The target is a cupin domain-containing protein from Alphaproteobacteria: MTDWLKSLSYFRDNLGADGKPFFMGMAHGSMTVELYKPVGRDLQMPHAQDELYIVIAGSGTFSKAGELRPFAPGDVIFVEAGLEHRFESFSEDFETWVIFWGPKGGEPA

The starting design is an 81-residue helical minibinder: SEDAREFLENLEDIKREADGDERYFGMLVNEQVYDLPDREEVLREMAEALLAAGLLEELFLFGRSVLGMSDEQVRAWIEAR

Modelled complex:
Amino acid sequence: MTDWLKSLSYFRDNLGADGKPFFMGMAHGSMTVELYKPVGRDLQMPHAQDELYIVIAGSGTFSKAGELRPFAPGDVIFVEAGLEHRFESFSEDFETWVIFWGPKGGEPA
Amino acid sequence: SEDAREFLENLEDIKREADGDERYFGMLVNEQVYDLPDREEVLREMAEALLAAGLLEELFLFGRSVLGMSDEQVRAWIEAR
């Protein structure tokens, strides 16, 4: 067993088992890694840590602090702690990595 | 407001469904307000209702999982009330 490499299939196999649209499958210190696959609506709320999305599949639009931009597979999206953000629209196959890290309230720039 | 009062009535059911998962707790709260035109004001009213009821543990949970606030930020918010 190794903690430093976990496959996408590992995350996919664990996603949704408890009815949640995400599965946290890796952690170190303040950092966590999730697979996130919302259905219908992105119900996320602002987070107390900085975060990064790395789009695995799907396309759509993302809003951050009132600004709307399109996204596609392979895109990297950064959101500072506390900022309002949302996947406003997304294709049915949308799936993304989510990485949270750092202190609550975010890191100094 | 009626939405904030309903939230307090449902709080224990929401906590039970979240089962200690703070990220999921925030999602369950958002599900109740997602389509509201005054969503931001309703969320503020919910936080104020938790404070008024003396539900401090739940208020800090709400801050972290719904408002994106550190515990230090929540304390400052309380003090400014």

The site on the target combines strand residues, including F22, E34, Y36, R86 and F100, with several loops: one carrying K20 and P21, a stretch from R41 to A48, and others bearing E84 and K104. The binder's second helix lies across this surface, presenting R23, Y24, M27, N30, E31 and Y34. Its third and fourth helices approach the target's M45, with flanking loops reaching the edges of the site.

All structures and binding effects here are computed, so they could be mistaken. Each candidate carries one edit to the binder and is compared with the parent sequence, meaning the best design up to that point.

The first candidate is A18Q, and its predicted affinity declines from that of the parent sequence. A18 sits in the binder's first helix and only grazes the target's K20. Glutamine is longer and can form hydrogen bonds, but it makes the same faint contact. The interface offers no clear reason for the decline, and alanine stays.

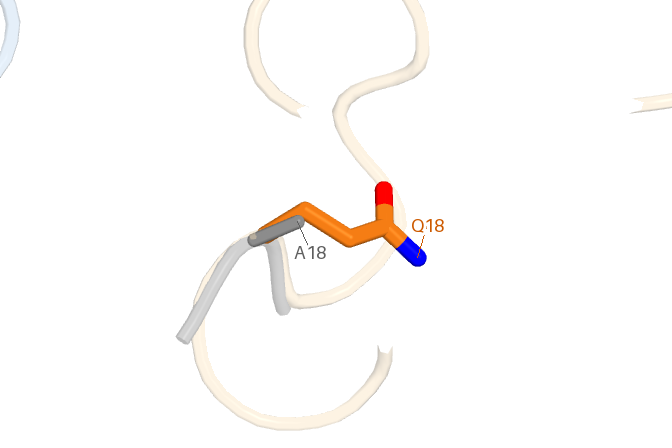
A18Q, with no target residue near enough to draw; in these close-ups the old side chain is gray, the new one orange and any target residues blue. Only one of the repeated predictions is pictured each time, with dashes for its possible hydrogen bonds; some don't hold up in repeat predictions, and the text doesn't count them.

Binding-wise, the E31D variant is predicted to be severely impaired. The binder's E31, in the second helix, rests against the target's L43, and so does the aspartate that replaces it. That surviving contact doesn't explain so large a drop. Aspartate holds the same charge closer to the backbone and is a poorer helix former, either of which might matter here. E31 is kept.

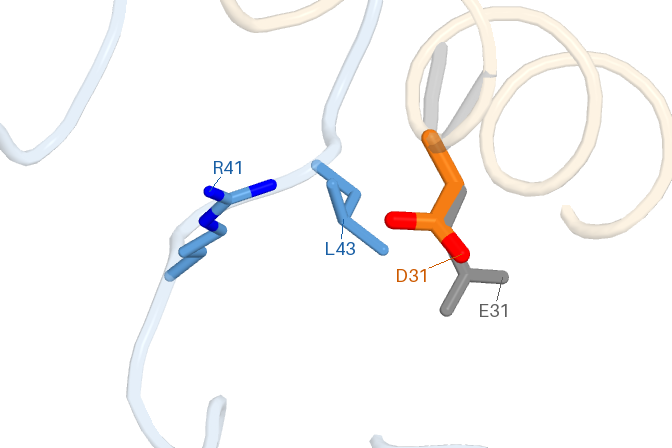
E31D beside the target's R41 and L43.

Q32I, one position along, is computed to be favorable for binding. Neither glutamine nor isoleucine makes a lasting contact with the target, although the binder's R64 now leans against the target's K104. The benefit is presumably indirect, perhaps from a hydrophobic side chain changing how the binder's helices settle together. Q32I joins the parent sequence.

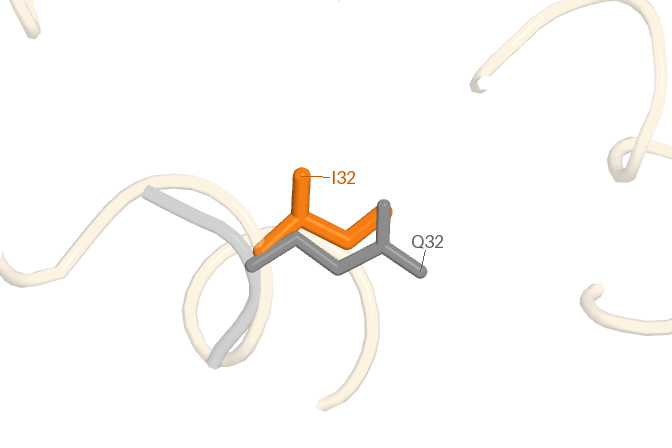
Q32I, with no target residue close enough to show.

The L61F variant's modelled binding outperforms the parent sequence. This position in the fourth helix stays clear of the target with either side chain, yet the interface shifts. The binder's E22 gains a salt bridge to the target's K104, while its N30 loses a hydrogen bond to the backbone of target Q44 and its V66 comes away from target M45. The larger aromatic ring may adjust the binder's internal packing in a way that makes this trade worthwhile. L61F is carried forward.

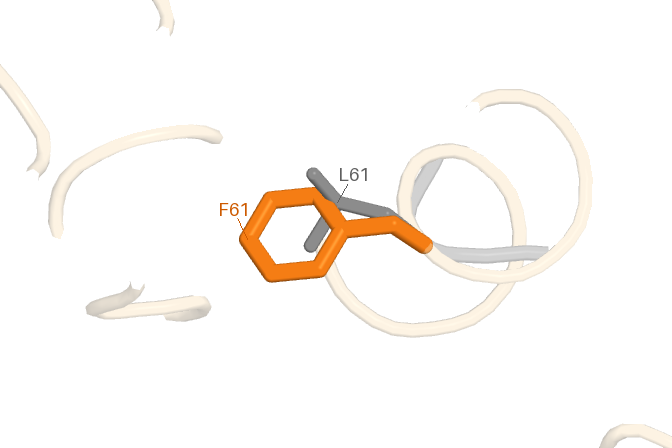
L61F, with no target residue within drawing range.

With R23G, predicted affinity falls far below that of the parent sequence. From the second helix, the binder's R23 lies against the target's F22, E34 and F100, forms a salt bridge with E34, and hydrogen-bonds to Q44 and H47. With glycine there, the binder can no longer be placed reliably on the target. Removing the side chain probably empties a pocket that is both aromatic and polar, and glycine may loosen the helix too. R23 stays.

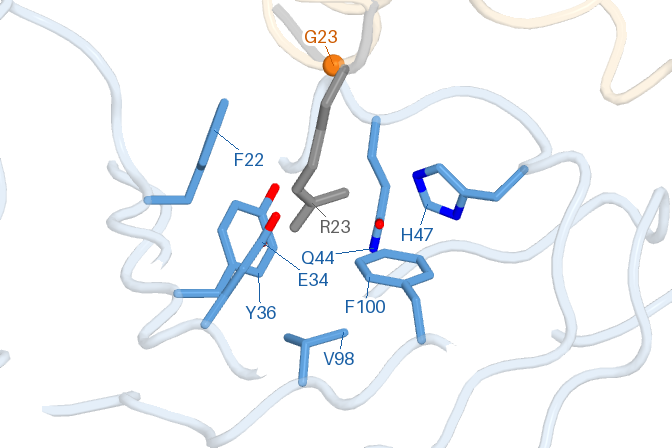
R23G laid onto the earlier design's pose, among target residues including F22, E34, Q44, H47 and F100.

For the R81Q variant, computed binding is essentially unchanged. R81 is the binder's C-terminal residue, and neither it nor the glutamine holds on to any part of the target. Losing a positive charge at this free end seems to matter little, and the edit is not adopted.

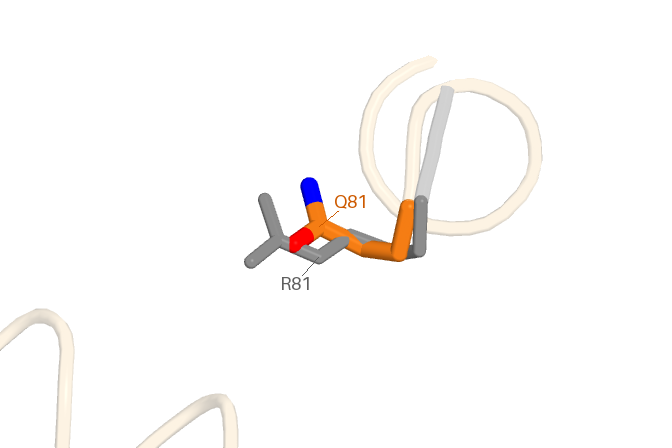
R81Q, with no target residue nearby to draw.

A18L is predicted to be unfavorable for binding. Leucine gives up alanine's light touch on the target's K20, and the nearby binder residue D21 stops resting on the target's F22. A polar and a hydrophobic replacement have now both fared worse, which suggests that this spot in the first helix prefers a small side chain. Alanine remains.

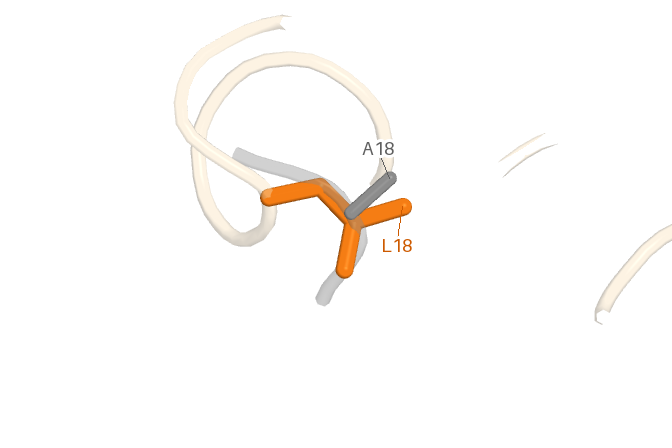
A18L, with no target residue close enough to appear.

The G26Y variant's modelled binding underperforms the parent sequence by a wide margin. The binder's G26 lies on the target-facing side of the second helix, just brushing the target's L43 and M45. With tyrosine, no dependable binding arrangement emerges. The likely reason is space: glycine lets the helix pass close to this loop, and a bulky ring would hold the two apart. G26 is retained.

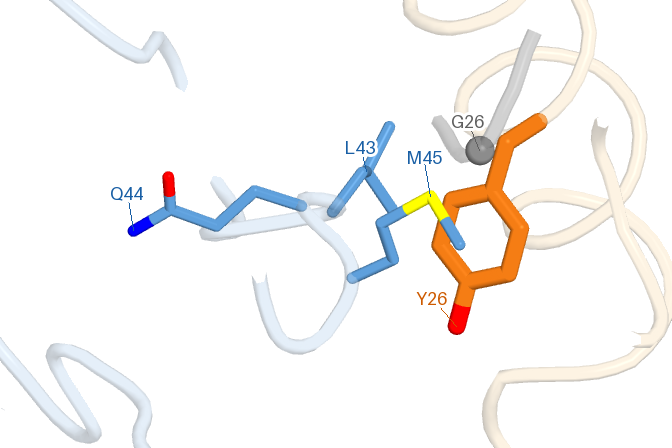
G26Y next to the target's L43, Q44 and M45.

S65D brings a steep decline in predicted affinity. In the fourth helix, serine and aspartate alike only skim the target's M45 and P46, but the variant loses the salt bridge from binder E22 to target K104. A negative charge may be poorly accommodated near these nonpolar residues, or it may disturb the helix. The local contacts don't settle the question, and serine stays.

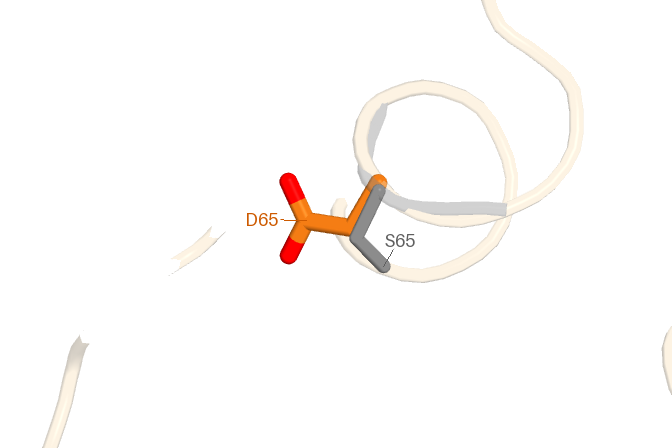
S65D, with no target residue near enough to be included.

Binding-wise, the N30G variant is predicted to be improved. The binder's N30, in the second helix, hydrogen-bonds to the backbone of the target's L43 and presses against L43 and M45. Glycine loses that bond and only grazes both residues. In exchange, the binder's V33 comes into contact with the target's M45, and V66 returns to it. Removing the side chain seems to let the valines close around the methionine, a hydrophobic fit apparently worth more than the hydrogen bond. N30G enters the parent sequence.

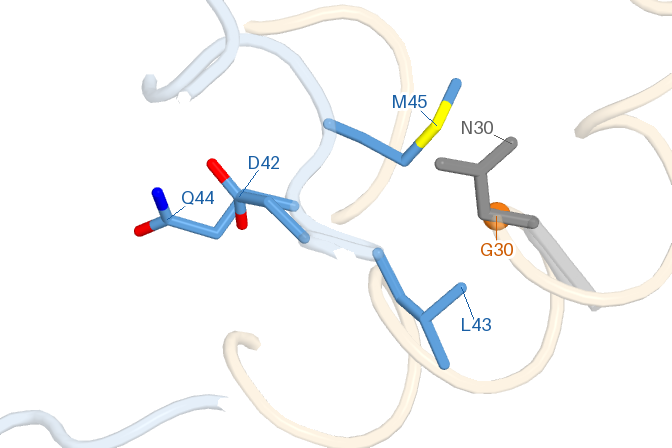
N30G alongside the target's D42, L43, Q44 and M45.

G68T is computed to be strongly unfavorable for binding. In the loop after the fourth helix, the binder's G68 forms a backbone-to-backbone hydrogen bond with the target's P46. Threonine rests on the target's P46 and H47 instead, and that bond disappears. Binder V33 also leaves target M45, and binder S70 leaves target K104. Glycine can adopt backbone angles that a branched residue resists, so the loop probably needs it to hold its shape. G68 is kept.

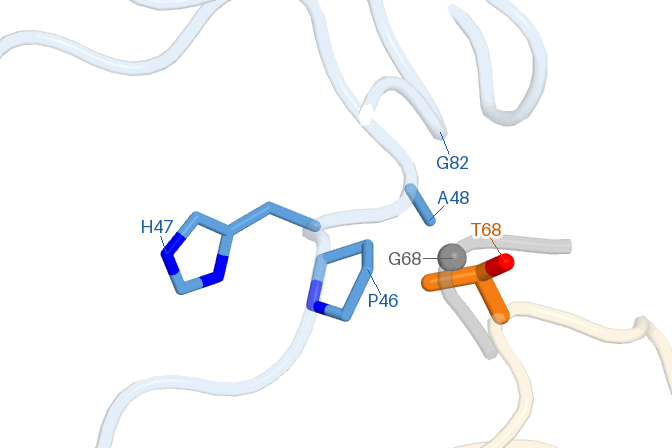
G68T with the target's P46, H47, A48 and G82.

The R39S variant's predicted binding falls well short of the parent sequence. The binder's R39, in the third helix, lies along the target's M45 and forms a salt bridge with its E84, despite sitting near the like-charged R86. With serine, the model finds no convincing placement for the binder. Serine is presumably too short either to cover the methionine or to reach the glutamate, though this edit cannot tell us which loss matters more. R39 stays.

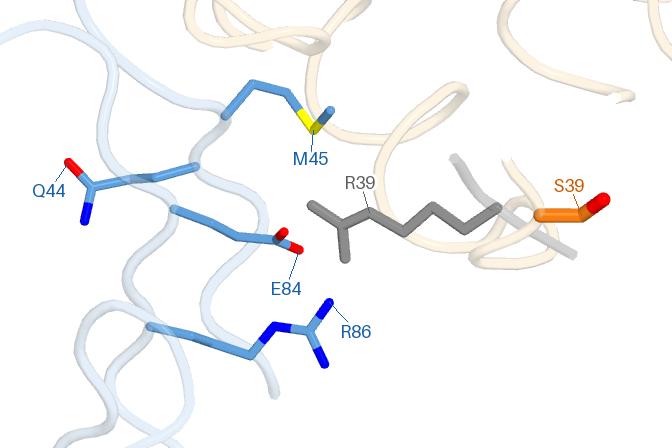
R39S laid onto the earlier design's pose, near the target's Q44, M45, E84 and R86.

G30A shows a decline in predicted affinity from the parent sequence. Alanine makes firmer contact with the target's L43 and M45 than glycine does, but its neighbors lose out: binder M27 parts from target Q44, E31 from target L43, and V33 from target M45. Even a methyl group appears to act as a spacer. Glycine has now beaten both asparagine and alanine here, which points to close approach as the priority, and it remains in place.

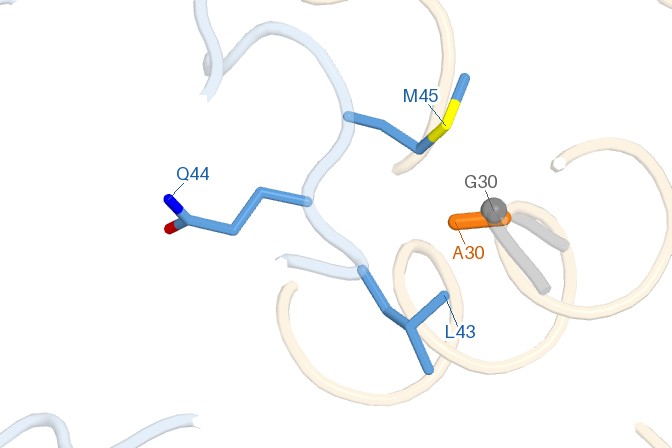
G30A against the target's L43, Q44 and M45.

Binding-wise, the R23Q variant is modelled as about the same as the parent sequence. Glutamine still rests on the target's F22 and replaces the salt bridge to E34 with a hydrogen bond. It lacks arginine's contacts with the target's F100, Q44 and H47, and elsewhere the binder's E40 moves near the like-charged target E84. Set beside R23G, this suggests that the positive charge is dispensable as long as a side chain covers F22 and offers E34 a polar partner. With no gain, the parent sequence keeps arginine.

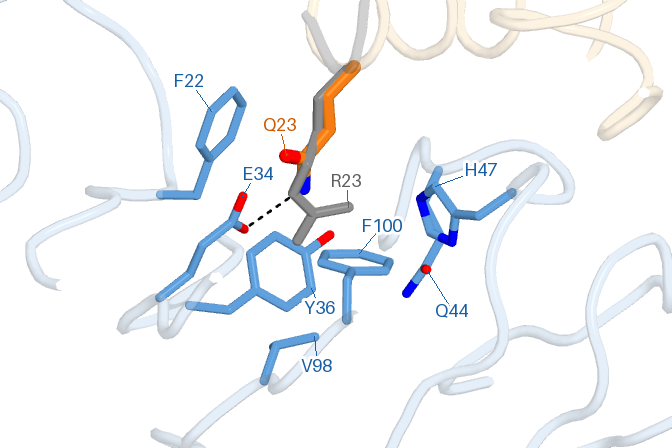
R23Q among target residues including F22, E34, Q44, H47 and F100.

A52E is predicted to be neutral for binding. This position in the binder's third helix has no sustained contact with the target as either alanine or glutamate. The added charge seems to be tolerated without finding a partner, and the edit is left behind.

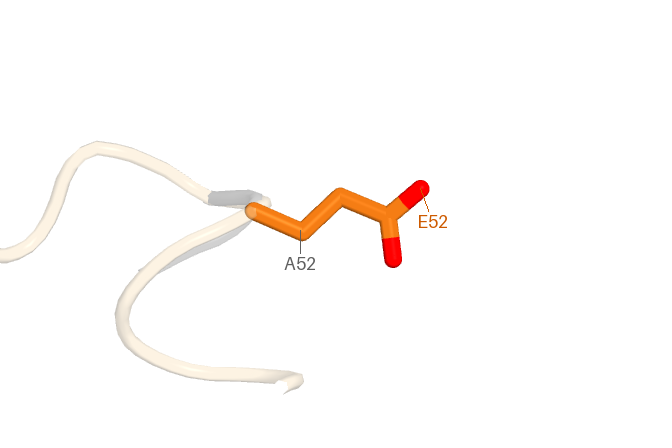
A52E, with no target residue close enough to draw.

The E22K variant's computed binding underperforms the parent sequence. The binder's E22, early in the second helix, has the salt bridge to the target's K104 that first appeared with L61F. Lysine reverses the charge and makes no stable contact with the target. Losing that attraction is the simplest explanation, so glutamate stays.

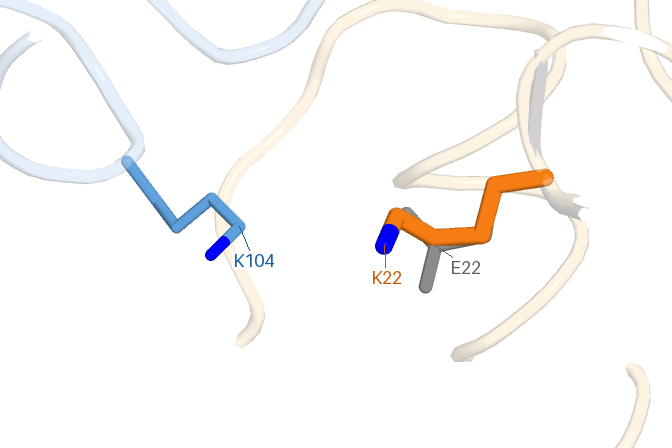
E22K and the target's K104.

The best design overall carries N30G/Q32I/L61F. It is predicted to bind far better than the starting design, and its interface is modelled with confidence. Its sequence is: SEDAREFLENLEDIKREADGDERYFGMLVGEIVYDLPDREEVLREMAEALLAAGLLEELFFFGRSVLGMSDEQVRAWIEAR

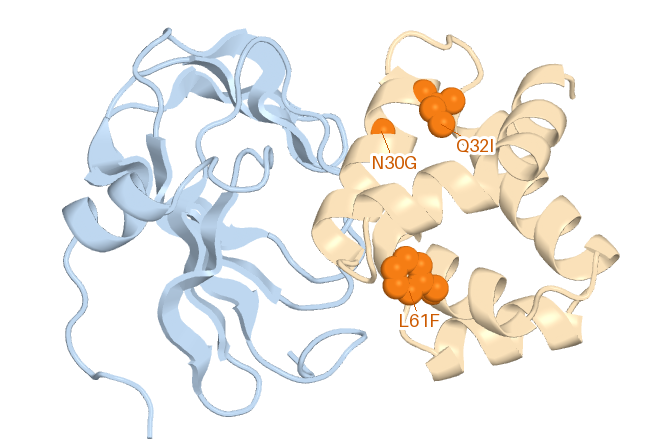
The whole final complex, with the target in pale blue, the binder in pale orange and the side chains that differ from the start as orange spheres.

Against this target, the predictions favor a helix that lies very close to the target's L43–M45 loop. That means glycine at binder positions 26 and 30, with the binder's V33, L43 and V66 supplying hydrophobic cover for the target's M45. Binder position 23 does well with a long polar side chain, arginine or glutamine, that reaches the target's F22 and E34. The binder's Y24, M27 and Y34 provide broad contact along the same helix, though no edit tests them.

Around that center, the predictions favor arginine at binder position 39 facing the target's E84, glutamate at 22 facing the target's K104, and glycine at 68 for the backbone bond to the target's P46. Isoleucine at 32 and phenylalanine at 61 appear to help without touching the target. The things to avoid are added bulk at binder positions 18, 26, 30 and 68, aspartate at 31 or 65, a positive charge at 22, and very small side chains at 23 or 39.